Mutating a nanobody against a ubiquinone-binding protein

The target was a ubiquinone-binding protein from Pseudomonadota, possibly one domain of it.

Target sequence: MPVIRRSALLALPVHRVFAVVSDVRRYPEFLPWCRDATVLEEDADQLVAELSLDARGIHQRFTTRNVMLPNERIELHLVSGPFRTFEGAWHFKRLGDDEGCRVELDLHFELAGARALIGRAFFRVLTEAADQMVDAFCRRAVELHGR

Starting nanobody, numbered sequentially: DVQLVESGGGLVQAGGSLRVSCAASGRTGYIAMMGWFRQAPGKEREFVAAILFIEKDTYYADSVKGRFTISRDSAKNTVYLQMNSLKPEDTAVYYCAASGIAFQEDDNAPKNFQYWGQGTQVTVSS

A model of the two together, with the target as the first chain:
Amino acid sequence: MPVIRRSALLALPVHRVFAVVSDVRRYPEFLPWCRDATVLEEDADQLVAELSLDARGIHQRFTTRNVMLPNERIELHLVSGPFRTFEGAWHFKRLGDDEGCRVELDLHFELAGARALIGRAFFRVLTEAADQMVDAFCRRAVELHGR
Amino acid sequence: DVQLVESGGGLVQAGGSLRVSCAASGRTGYIAMMGWFRQAPGKEREFVAAILFIEKDTYYADSVKGRFTISRDSAKNTVYLQMNSLKPEDTAVYYCAASGIAFQEDDNAPKNFQYWGQGTQVTVSS
């Protein structure tokens, strides 16, 4: 049962880092494992999005409800997908006089039917993608806002 | 758009001391971490030391702990590496590196740094 806990510090205001992570529609632009991201529902503090993962011959979709507390937290709740469990959250902390931001991802998932060969391959791909998520989002935030 | 220039390298006898400097220029407002790596001929580039810009924590490779000190002069946008009790195995090209991201888990690999200087040679003779 993998637990992904990754954190990083950026020399950017918290709202800029939060904006990058919350903008699900842009994920295919910079997440190599993400082929497509479709927002199915959206309101002031939540969105429902389907992500299409495409890596190393594995093609899978899953849908989450992302519950936003602006500049503080994004909760990830499973709506549908090949998971027995899927829970996660992004945490954002302002550092200094908004000179920096600490961002952290906590993610826990367990695949349904993980004993099958395809399930094991998908598990490996998703674990690798999850391990790289903080890096990918932080690099994107620096690219967009580190001018 | 961030430029790093190292200086202060040279030849020193074993047991001696040397201070190398790295001046950052350009779009430096978004640097979260700077550090030093080194590479001896035929070897992989290896981590030496790093300093976080906001929380100011410092990190060192085990091989240099107690002998090397990293510090920062924020007014000059300069990071220093004071190297004491130098040994012949410290002989290497020393590279300054910088990143807009300071990862908190196992993140002293070269690939995690976006900007690199050209290097300065440190030679320790026996």

All structures and binding changes here were computed from modelled interfaces, not measured.

The first trial made E105D and K111D in CDR3. Binder E105 lay against target R6 and hydrogen-bonded to target S7, while K111 had no lasting contact. This binder was predicted to match the starting design in binding. D105 gained a salt bridge to R6 but kept only the backbone hydrogen bond to S7, perhaps an even trade, and D111 stayed clear. Neither mutation was kept.

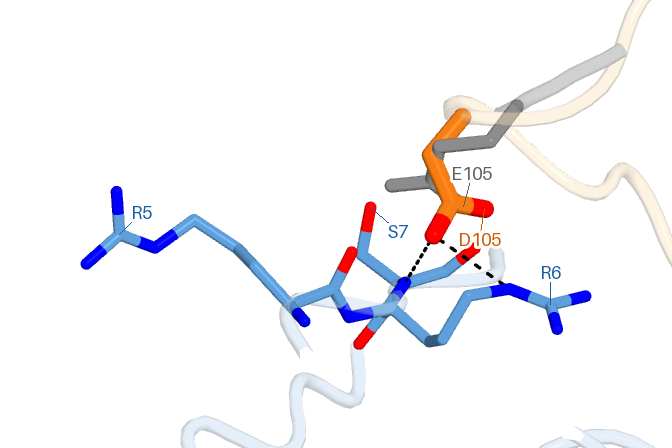
E105D beside target R5, R6 and S7, with the old side chain gray, the new one orange and target residues blue. In every panel, a dashed line is a polar contact in that particular model; the text goes by what most predictions agree on, which may be fewer bonds.

Trial 2 combined L52N in CDR2 with F103R and Q104E in CDR3. Binder L52 was off the interface, F103 rested on target A8, V134 and D135, and Q104 paired backbones with target S7. Together they shifted predicted binding favorably, giving a new working design. R103 formed a salt bridge with D135, and N52 grazed target L9. E104 lost the backbone pairing but hydrogen-bonded to S7, lay on L9 and took over binder E55's salt bridge to target R102. Matching charges on both a helix and a strand plausibly helped, though no mutation was tested alone.

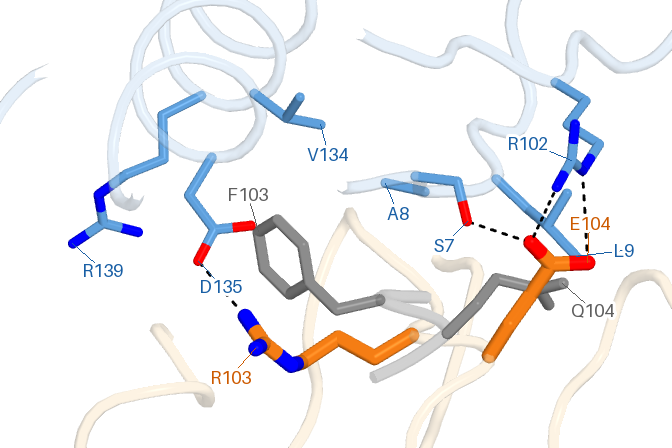
Q104E and F103R among target S7, A8, L9, R102, V134 and D135.

Trial 3 tried I31R in CDR1 and N112G in CDR3. The old residues only brushed target A11 and D135, respectively. Modelled recognition of the target was poorer than in the working design, so both were dropped. Neither replacement made a steady contact, and binder Y30 lost target G146. The contacts explain little, though glycine may have loosened the loop.

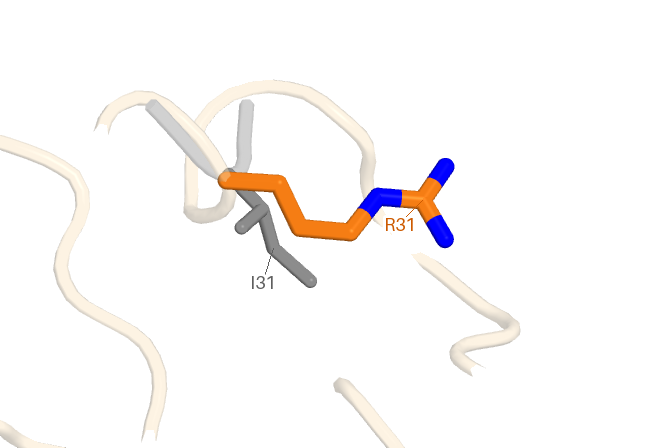
I31R, with no target residue near enough to draw.

Trial 4 brought E55K in CDR2 and G100L in CDR3. Binder E55 sat on target L9, and G100 skimmed target L9, L10 and V142. With these, the binder was expected to grip better, and it became the working design. K55 still lay on L9 despite the charge reversal, L100 settled against V142, and binder E104 paired backbones with target S7. Leucine probably supplied nonpolar surface that glycine lacked, while the acid at 55 had already lost its salt bridge.

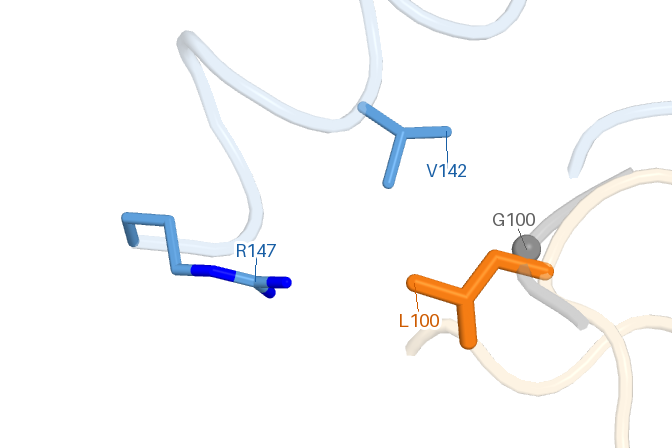
G100L near target V142 and R147.

Trial 5 made I101L and Y115L. Binder I101 nestled among target L10, C138 and R139, between strand and helix, whereas Y115 had no regular partner. The variant was predicted to underperform the working design and was discarded. L101 kept L10 and C138 but exchanged R139 for D135, and binder E104 lost its backbone pairing. Isoleucine's branching may suit this groove better, although Y115L could have contributed indirectly.

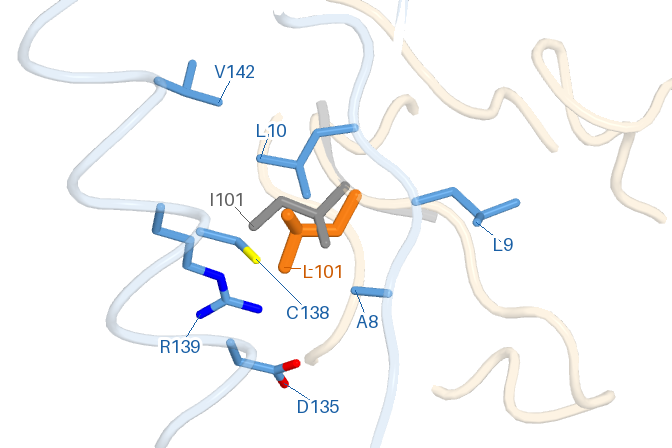
I101L amid target L10, D135, C138, R139 and V142.

Trial 6 paired E105R with K111T. Binder E105 touched target R6 and hydrogen-bonded to S7, and K111 just reached target R139. The pair moved computed binding unfavorably and was not kept. Neither new residue held on to the target. An arginine beside target R6 would be repelled, which likely explains the lost contacts at 105.

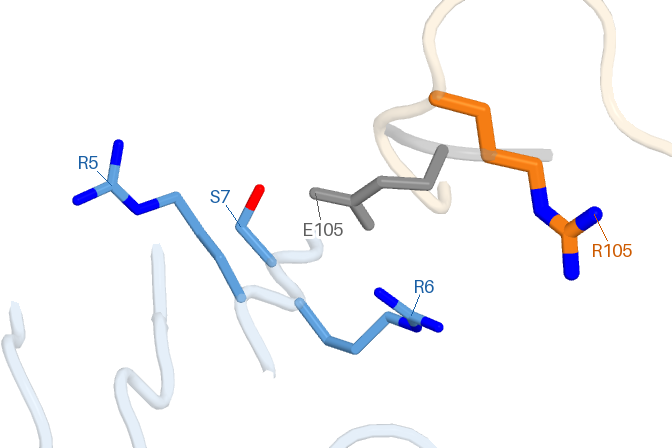
E105R with target R5, R6 and S7.

Trial 7 introduced Y30L in CDR1 and E105Y. Binder Y30 covered target L12, H145 and G146, and E105 still held target R6 and S7. Predicted recognition improved, and both mutations entered the working design. L30 retained L12 and H145, while Y105 lay along R6 and S7 and hydrogen-bonded to the backbone of target D135. An aromatic ring can rest well against arginine, so an acid was apparently unnecessary here, but the gain could also have come from L30.

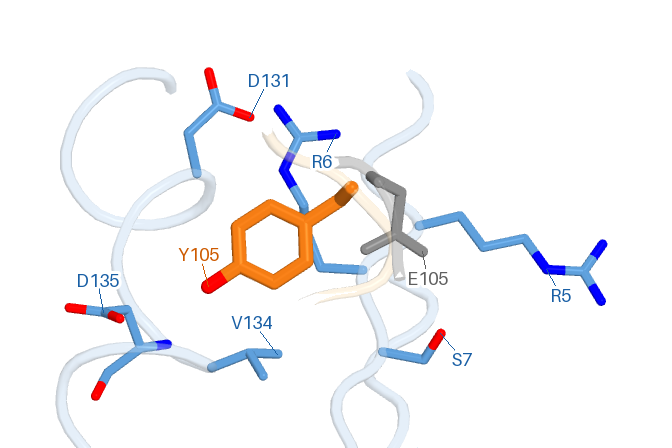
E105Y among target R6, S7, D131, V134 and D135.

Trial 8 made K55V, L100I and A102S. Binder K55 leaned on target L9, L100 on target V142, and A102 shared a backbone hydrogen bond with L9. This binder was modelled to grip far worse, so the working design stood. All three replacements kept those contacts, but binder L30 slid from target L12 to V142 and E104 lost its backbone pairing with target S7. The new side chains may have nudged the loops, though the contacts hardly explain so large a drop.

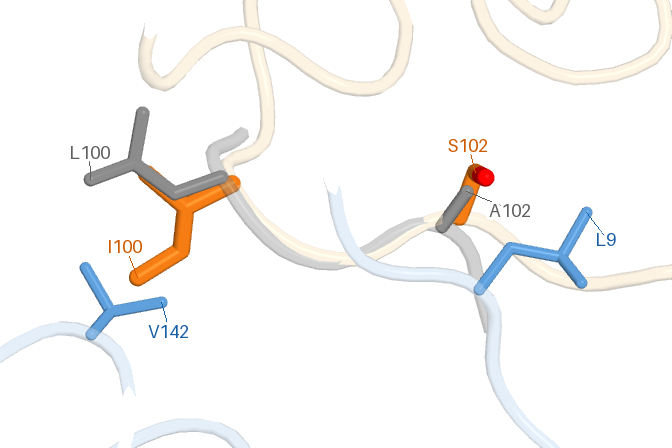
L100I and A102S next to target L9 and V142.

Trial 9 combined I54M in CDR2 with R103K and E104L. Binder I54 touched target L9, L10 and A11, R103 formed a salt bridge with target D135, and E104 held target S7, L9 and R102. The variant fell far below the working design in predicted binding and was set aside. M54 lost L10, while K103 preserved its salt bridge. L104 kept the backbone pairing but gave up the other hydrogen bond to S7 and the salt bridge to R102. Those polar losses are a likely cause, possibly compounded by the poorer fit at 54.

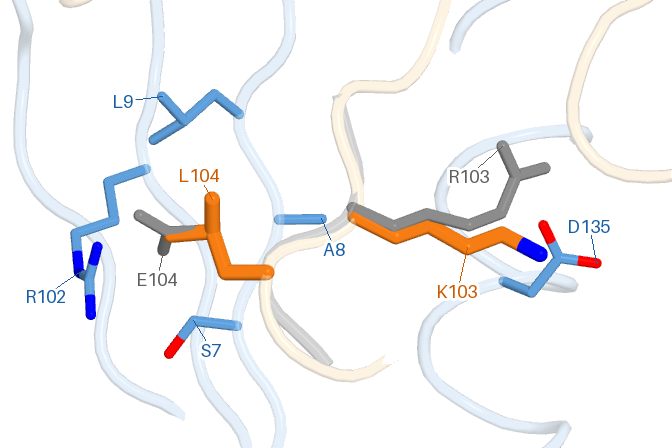
E104L and R103K with target S7, L9, R102 and D135.

Trial 10 changed CDR1 with R27S and L30N. Binder R27 only grazed target G146, and L30 lay on target L12 and H145. These shifted expected binding unfavorably and were dropped. S27 brushed target R147, and N30 left L12 and H145 to hydrogen-bond with the backbones of target A11 and R147. Binder E104 also lost its backbone pairing. Exposed hydrogen bonds compete with water and probably could not replace the nonpolar contact.

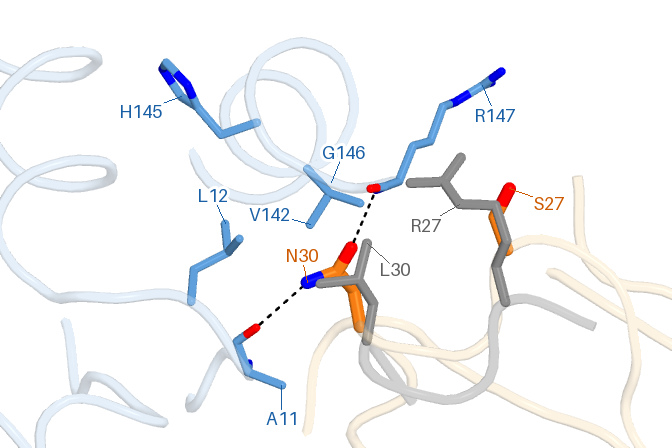
L30N and R27S around target A11, L12, H145, G146 and R147.

Trial 11 tried I54L and A102V. Binder I54 sat on target L9, L10 and A11, and A102 met L9 through its backbone. Computed recognition was better, making this the working design. L54 kept its partners and also reached target L95 and G100, while V102 added side-chain contact with L9. Both seem to have buried more nonpolar surface, apparently outweighing the contacts that binder L100 lost with target V142 and Y105 with target S7.

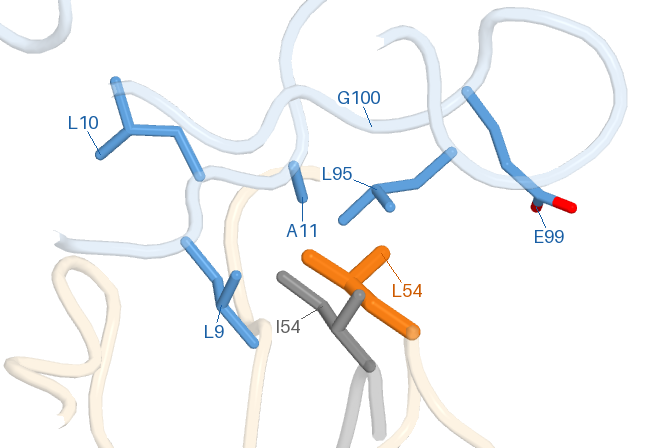
I54L with target L9, L10, A11, L95 and G100.

Trial 12 made L54F and Y105L. Binder L54 filled the patch from target L9 across to L95 and G100, and Y105 rested on target R6. The predicted grip was far worse, and neither was kept. F54 gained target E99 but left L9, as did binder K55, and L105 had no stable contact. The ring at 54 may have been too bulky, and leucine at 105 too short to replace tyrosine.

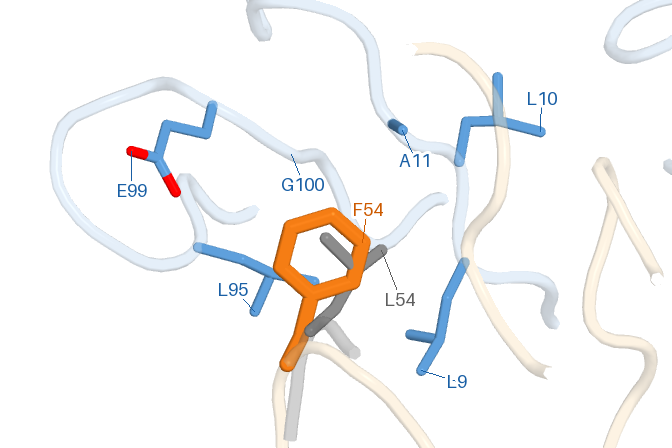
L54F near target L9, L10, A11, L95, E99 and G100.

Trial 13 combined L54F, K55F and I101L. Binder L54 occupied the same patch, K55 touched target L9, and I101 contacted target L10, C138, R139 and V142. This binder was expected to underperform the working design and was discarded. F54 lost target G100, F55 stayed on L9, and L101 traded R139 and V142 for D135. That echoed the earlier shift with I101L, suggesting that shape mattered as well as hydrophobicity.

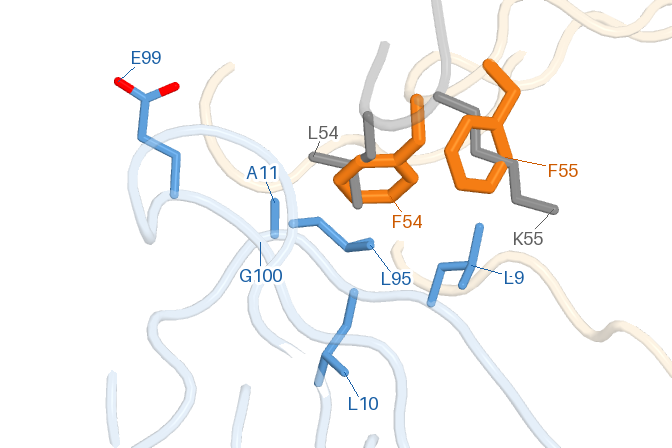
L54F and K55F beside target L9, L10, A11, L95 and G100.

Trial 14 paired D57S in CDR2 with E104V. Binder D57 was away from the interface, while E104 held target S7, L9 and R102. The mutations lowered predicted binding and were not carried forward. S57 remained clear. V104 still touched all three partners and paired backbones with S7, but lost the second hydrogen bond and the salt bridge. As with leucine here, the missing carboxylate was the likely cost.

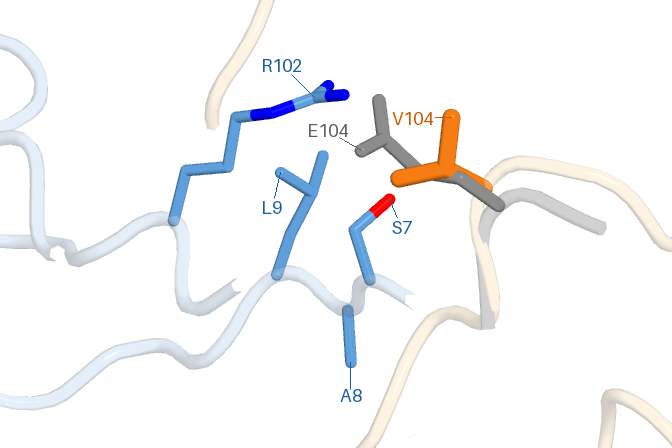
E104V with target S7, A8, L9 and R102.

Trial 15 made L54N and K55G. Binder L54 covered target L9, L10, A11, L95 and G100, with K55 also on L9. Modelled recognition was far poorer, leaving the working design unchanged. Both positions came away from the target, and binder F53 contacted target L95, E99 and G100 instead. A small polar residue and a glycine presumably offered too little to this largely nonpolar surface.

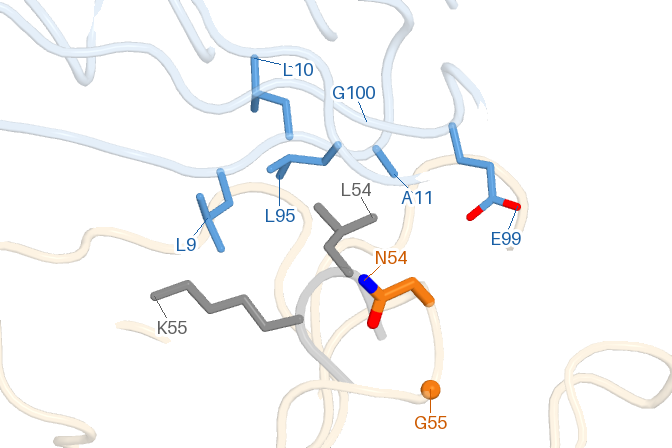
L54N and K55G by target L9, L10, A11, L95 and G100.

Trial 16 combined L54N and I101L. Binder L54 and I101 both touched target L10, with L54 extending to target L95 and I101 to the helix at C138. The binder was predicted to grip far worse, and both were rejected. N54 and L101 made only glancing contacts. Weakening two nonpolar anchors at once probably loosened the center of the interface.

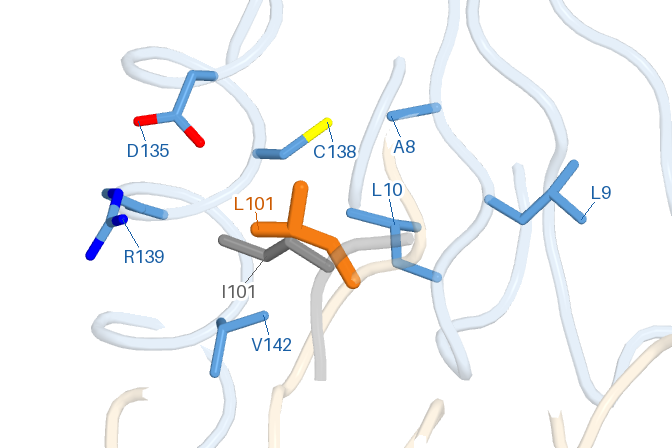
I101L among target A8, L9, L10, D135, C138 and V142.

The best design overall came from trial 11 and carried Y30L, L52N, I54L, E55K, G100L, A102V, F103R, Q104E and E105Y. It was predicted to bind far better than the start, with a confidently modelled interface.

Final sequence: DVQLVESGGGLVQAGGSLRVSCAASGRTGLIAMMGWFRQAPGKEREFVAAINFLKKDTYYADSVKGRFTISRDSAKNTVYLQMNSLKPEDTAVYYCAASLIVREYDDNAPKNFQYWGQGTQVTVSS

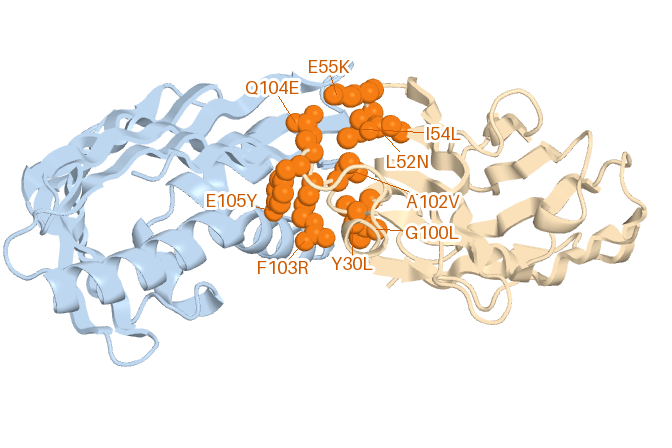
The final complex, with the target pale blue, the binder pale orange and side chains that differ from the start as orange spheres.

The predictions favored a binder that follows the target strand from R6 to L10, with backbone hydrogen bonds from binder 102 to L9 and from 104 to S7. Around that, they favored closely fitted nonpolar side chains: leucine at 54 reaching target L95, isoleucine at 101 between target L10 and the helix, valine at 102 on target L9, and leucine at 30 on target L12 and H145. Glutamate suited 104, opposite target R102, and tyrosine suited 105, against target R6. Binder R103 and L100 arrived with predicted gains, but their contacts did not persist in the final model.

The predictions argued against asparagine at 30 or 54, phenylalanine at 54, leucine at 101, nonpolar residues at 104, and arginine or leucine at 105. Since every trial changed several residues, these preferences remain inferences, best supported where they recurred, at binder positions 54, 101 and 104.